User: How does this 91-residue minibinder sit on its target, a lipid/polyisoprenoid-binding YceI-like domain-containing protein from Halomonas?

Target: MRSLLLSALLLATPLWAQAAWQLSEDQSSVNYVSTKNNAVGEINTFGKVSGAIDAQESRVVIDLSSVDTGIDIRNERMQKMLFETEAFGEAVVTVPLGEEALSDLAVGELRRDTTTLSLTLHGETLELPADMQVVRLDESTLLIHSVSPVIVSAGDFGLGEGVEALREVAGLSSISSAVPVTFSLVFTQ

Starting design: MSEKEREYLQELLEQIFDALKGRPLALIEEDEKEILKIIEKLKKEYGVEVKFDEEGFKKRLKELAEKYKNDEKISTKFVIEVMEIVKELLN

Predicted structure:
Amino acid sequence: MRSLLLSALLLATPLWAQAAWQLSEDQSSVNYVSTKNNAVGEINTFGKVSGAIDAQESRVVIDLSSVDTGIDIRNERMQKMLFETEAFGEAVVTVPLGEEALSDLAVGELRRDTTTLSLTLHGETLELPADMQVVRLDESTLLIHSVSPVIVSAGDFGLGEGVEALREVAGLSSISSAVPVTFSLVFTQ
Amino acid sequence: MSEKEREYLQELLEQIFDALKGRPLALIEEDEKEILKIIEKLKKEYGVEVKFDEEGFKKRLKELAEKYKNDEKISTKFVIEVMEIVKELLN
Repeated sequence: MRSLLLSALLLATPLWAQAAWQLSEDQSSVNYVSTKNNAVGEINTFGKVSGAIDAQESRVVIDLSSVDTGIDIRNERMQKMLFETEAFGEAVVTVPLGEEALSDLAVGELRRDTTTLSLTLHGETLELPADMQVVRLDESTLLIHSVSPVIVSAGDFGLGEGVEALREVAGLSSISSAVPVTFSLVFTQ
Repeated sequence: MSEKEREYLQELLEQIFDALKGRPLALIEEDEKEILKIIEKLKKEYGVEVKFDEEGFKKRLKELAEKYKNDEKISTKFVIEVMEIVKELLN
């Protein structure tokens, strides 16, 4: 009876209560560039991003309903027509960069990491090249940021029709399906 | 195109998307009526002078529904084609 109660308590513990590094939302950003009419680039952000670093990997979860284009009606269009957030509420990114891989990173040290990330978006999971830096700012703070943008092809994630719907509604001649993504992520422990 | 006409068209196409996406294709005749109401309502709201070929729309929407007859629900691709039809018939 005592062992069952201890097992139940362990199962009730949230994952981050046992981790390690957690994303500082207020100090972090994920940005993407939309390009309209072959000439006009605009920066879009997400207002709700969470994440953690465990022993084996870094994980970032993006609430797609938090997309911020600076224009309320455009935010709604991104949610309804592009991301389809009622069915696909989140984008999930993982990188094989965990505490074990970071254990020898000294305070003040900067490390370039050219690897692959796994992106789950719109029901598709694909690996993409990532060129990033990891900086140990102090004993309890990590910065992970993109050096070169991650290029997301909308068609690879079944987003091509959504891009076309946005183009039609906005009265644009084109919207690029090649989407540069940048990030600056602060993790604390 | 004037700024009012541009704003009218953008709002119209967005409301067409909202009215159709994910609805049963079998109910398209009811949705046709709703689209016609939206076209006229927004003309008054935006103060624009545009004419719409309602008979042409009914015909082309029927043809489009036949093209997609194997779909249970209205897809984004279907909605895009409706938007294009509406733009062509709106003058």

Expert: Binder helix 1 lies against target I73, R77, K80, M81, V169 and A170, and a binder loop reaches target E84. Helix 4 meets target E161, E164, A165, E168 and V169. All structures and effects on binding described here are computed, not measured.

User: The binder's own E84, on helix 4, sits near target E164 and E168. What does E84K do?

Expert: It is predicted to be helpful, and this candidate becomes the parent sequence. K84 rests against target E168, and the gain probably reflects relief from repulsion between acidic side chains.

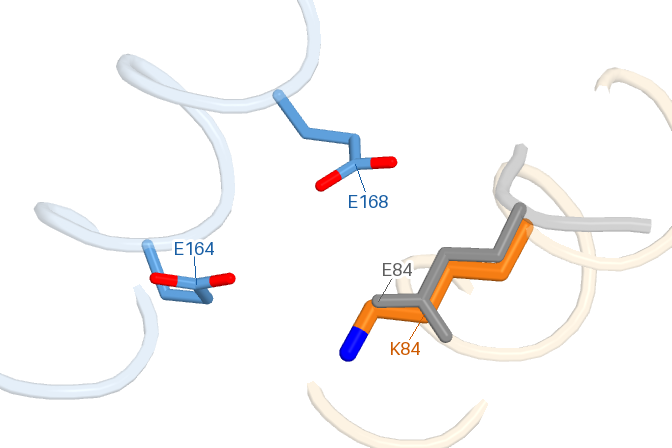
E84K beside target E164 and E168, with the old side chain gray, the new one orange and target residues blue. The close-ups each come from a single predicted structure, whose polar contacts are dashed; the text follows the consensus of the predictions, so the two can differ.

User: Binder K77 touches target E161 and shares a backbone hydrogen bond with it. What about K77L?

Expert: The mutation is predicted to be harmless but no improvement, so K77 stays. Leucine still touches E161, suggesting that the charge and hydrogen bond add little.

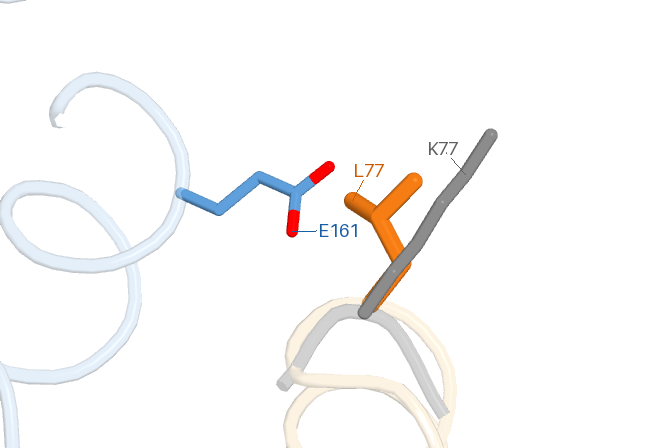
K77L beside target E161.

User: Binder I80 lies against target E161, E164 and A165. How does I80W fare?

Expert: It brings a large predicted loss. Tryptophan keeps only E164, and binder K84 loses target E168. The ring is probably too bulky for this spot.

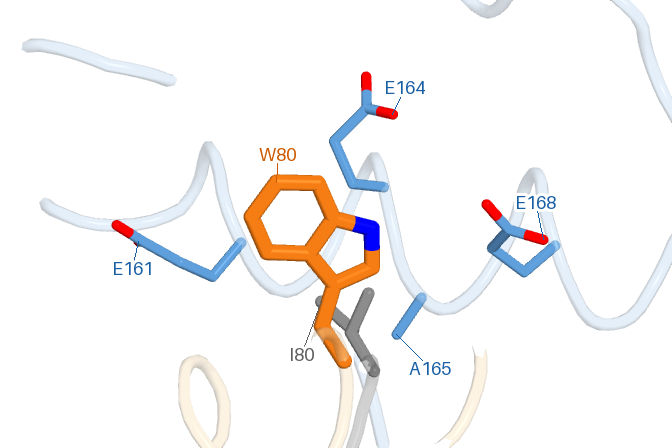
I80W with target E161, E164, A165 and E168.

User: On helix 1, binder L13 contacts target V169. What happens with L13N?

Expert: It is computed to be unfavorable. Asparagine still touches V169 and hydrogen-bonds to the target's E168 backbone, but binder K87 loses its salt bridge to E168. A polar group likely suits the nonpolar valine less well.

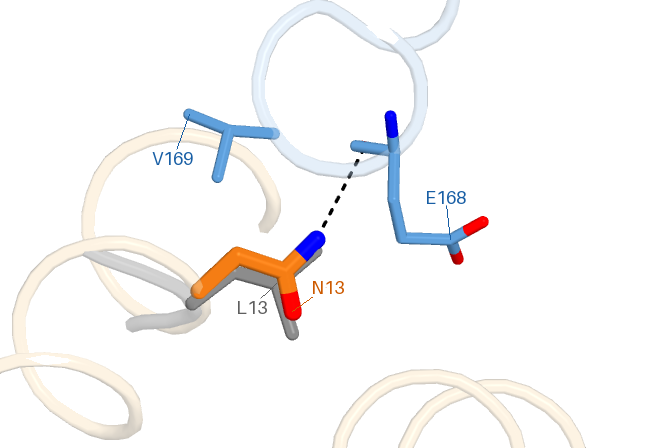
L13N beside target E168 and V169.

User: Binder K84 leans on target E168. And K84N?

Expert: That is predicted to be neutral, so K84 stays. Asparagine only grazes E168, while binder E14 gains contact with target K80. Since an uncharged residue does about as well as lysine, removing the acid seems to be what counts.

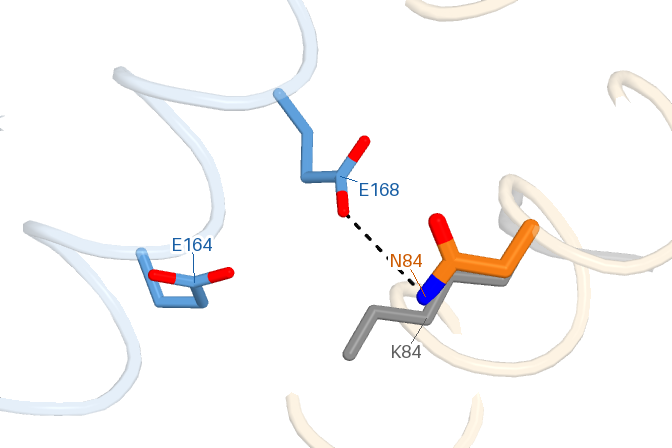
K84N with target E164 and E168.

User: Binder Q10 hydrogen-bonds to the backbone of target A170. What follows from Q10L?

Expert: A large predicted loss. This candidate cannot be placed reliably on the target, so its contacts are unknown. Leucine's side chain cannot form that hydrogen bond, which may help position helix 1.

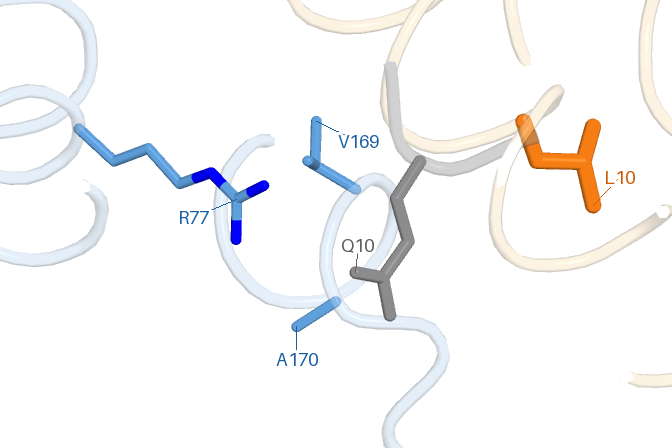
Q10L overlaid on the parent sequence's pose, with target R77, V169 and A170.

User: Binder F17 rests on target M81. How does F17L compare?

Expert: It is computed to be strongly unfavorable. Leucine still reaches M81, but binder E14 loses that contact, while binder K87 gains a hydrogen bond to the target's E168 backbone. These shifts hardly explain so large an effect; perhaps the ring fills the space better.

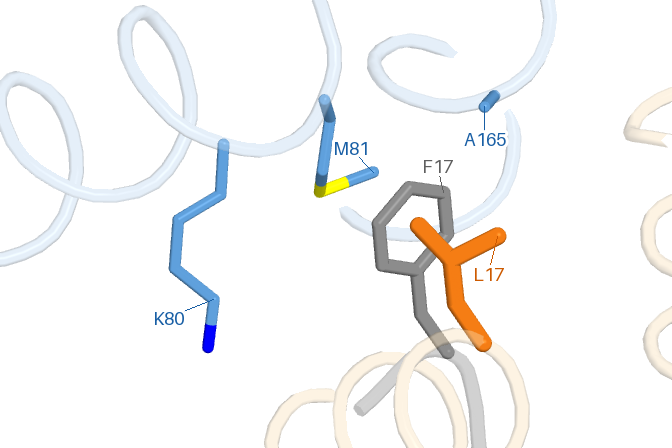
F17L with target K80, M81 and A165.

User: Binder K87 forms a salt bridge with target E168. What does K87Y do?

Expert: It is predicted to be very harmful. Tyrosine finds no consistent partner on the target, so the missing charge pair is the likely cause.

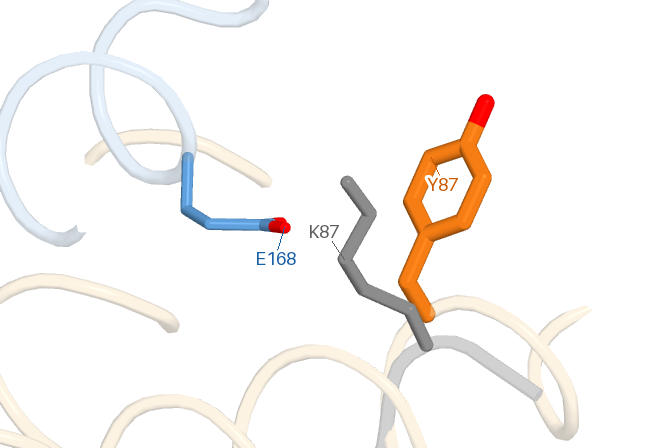
K87Y beside target E168.

User: In the binder's loop, K21 makes a salt bridge with target E84. What about K21A?

Expert: The predicted loss is large. Alanine makes no lasting target contact, though binder E14 gains one with target I73. The bridge probably secures this edge of the parent sequence's interface.

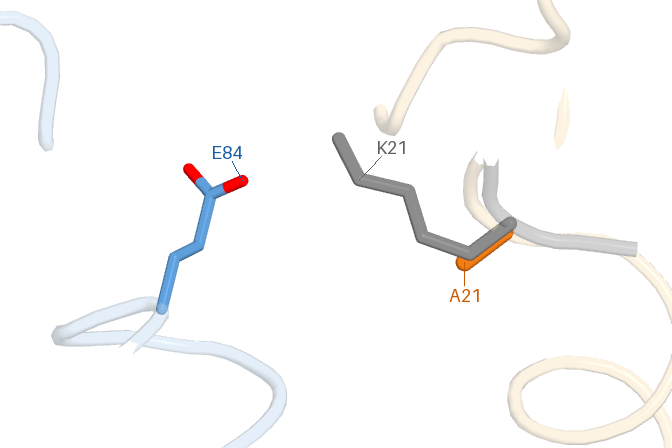
K21A beside target E84.

User: Back at binder F17, against target M81, how does F17E fare?

Expert: It is computed to be highly unfavorable, and no trustworthy arrangement of the complex emerges. Together with F17L, this suggests a need for a large hydrophobic side chain.

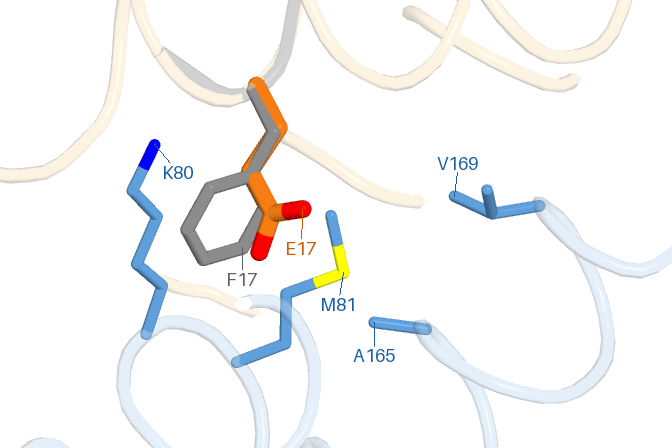
F17E overlaid on the parent sequence's pose, with target K80, M81, A165 and V169.

User: Binder E14 forms a salt bridge with target R77, touches M81 and sits near the like-charged E76. What comes of E14Y?

Expert: A predicted gain, so Y14 joins K84 in the parent sequence. Tyrosine hydrogen-bonds to target E76 and lies against E76, R77, K80 and M81, plausibly replacing repulsion with broad packing. Binder E11 now pairs with target R77, while binder Q10 and F17 reach target V169 and A165, respectively. Binder K21 loses its salt bridge.

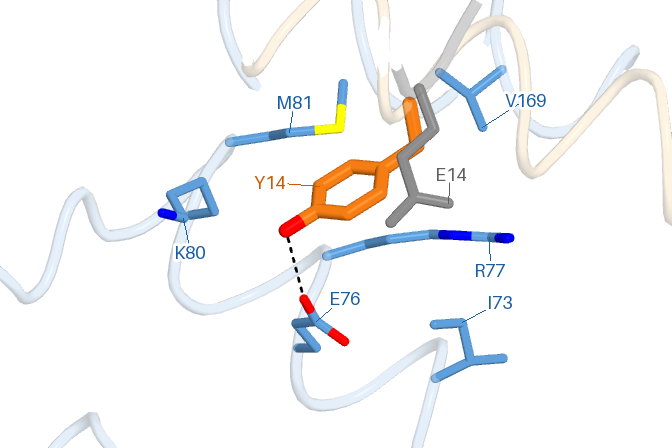
E14Y with target I73, E76, R77, K80, M81 and V169.

User: Binder T76, on helix 4, touches target E161. And T76N?

Expert: The mutation is predicted to be harmful. Asparagine keeps that contact and binder K21 regains its bridge to target E84, so the contacts do not explain the loss.

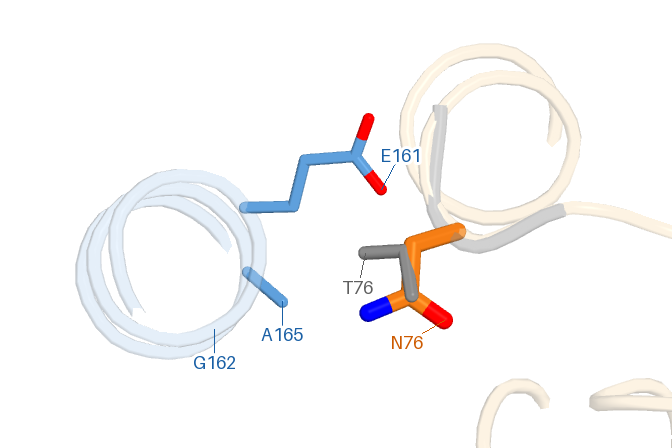
T76N with target E161, G162 and A165.

User: Binder D18, on helix 1, has a salt bridge to target K80. What does D18L do?

Expert: It is computed to be favorable, and L18 enters the parent sequence. Leucine lies against K80, probably along the lysine's hydrocarbon stem. That packing may be worth more than a charge pair competing with water.

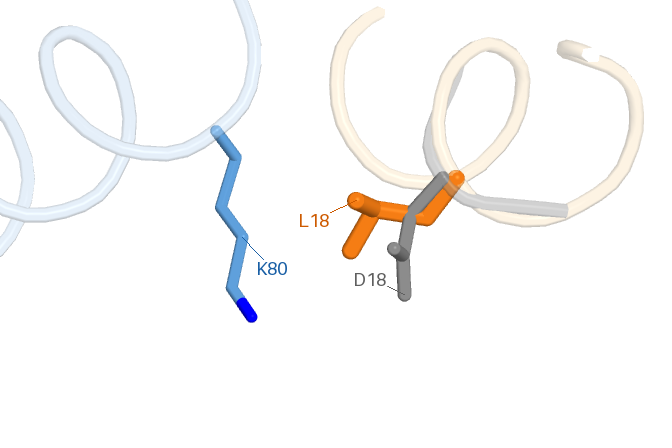
D18L beside target K80.

User: Binder L13 still sits against target V169. How about L13Y?

Expert: It is predicted to be very harmful. Tyrosine touches target E168 and V169, but binder M83 loses both, and binder E11 loses its bridge to target R77. The ring likely crowds its neighbors. With L13N, this points to a medium-sized nonpolar residue here.

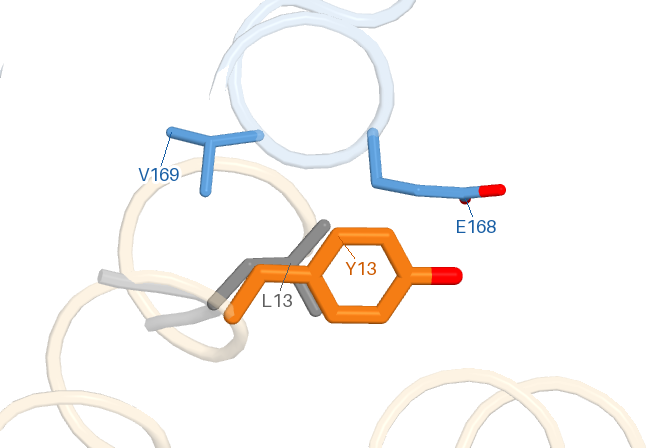
L13Y with target E168 and V169.

User: Binder E11 forms a salt bridge with target R77. What happens with E11H?

Expert: Essentially no change is predicted, and E11 stays. Histidine only brushes R77, suggesting that this bridge is dispensable.

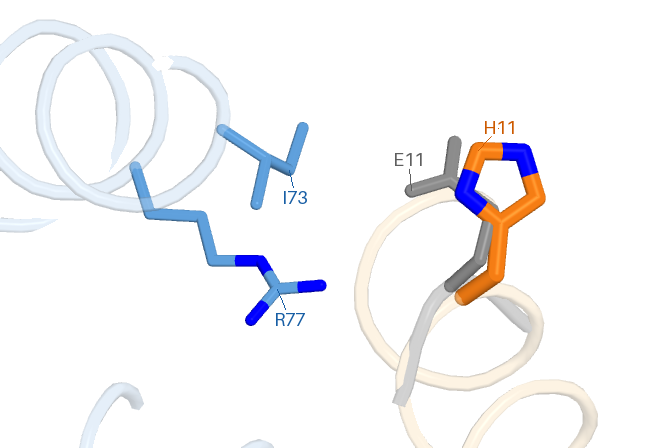
E11H with target I73 and R77.

User: Which candidate is best overall?

Expert: The one carrying E14Y, D18L and E84K, with a large predicted gain over the start and a confidently modelled interface.

Final design: MSEKEREYLQELLYQIFLALKGRPLALIEEDEKEILKIIEKLKKEYGVEVKFDEEGFKKRLKELAEKYKNDEKISTKFVIEVMKIVKELLN

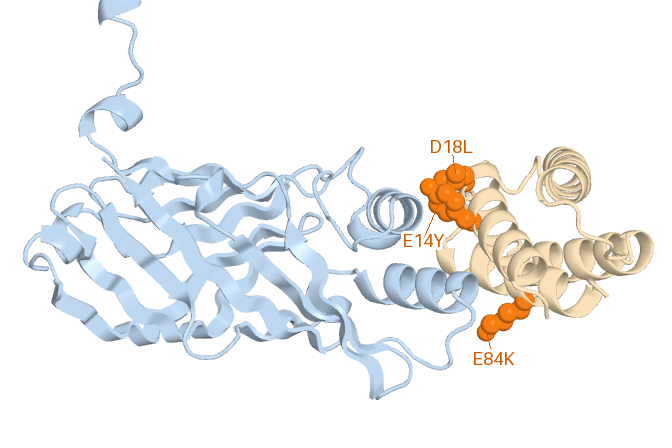
The final complex, with the target pale blue, the binder pale orange and the mutated side chains as orange spheres.

User: What does this target want from a binder?

Expert: On binder helix 1, the predictions favor tyrosine at 14 against target E76, R77, K80 and M81, phenylalanine at 17 on M81, and leucines at 13 and 18 against V169 and K80, respectively. Glutamine is preferred over leucine at 10.

On helix 4, they favor threonine at 76, isoleucine at 80, a nonacidic residue at 84 and lysine at 87 to pair with target E168. Binder K21 looks worth keeping, although its bridge is absent from the final model, while binder positions 11 and 77 tolerate the mutations tried.

The predictions argue against bulky rings at binder positions 13 and 80, asparagine at 13 or 76, a smaller or acidic residue at 17, and removing the positive charge at 87.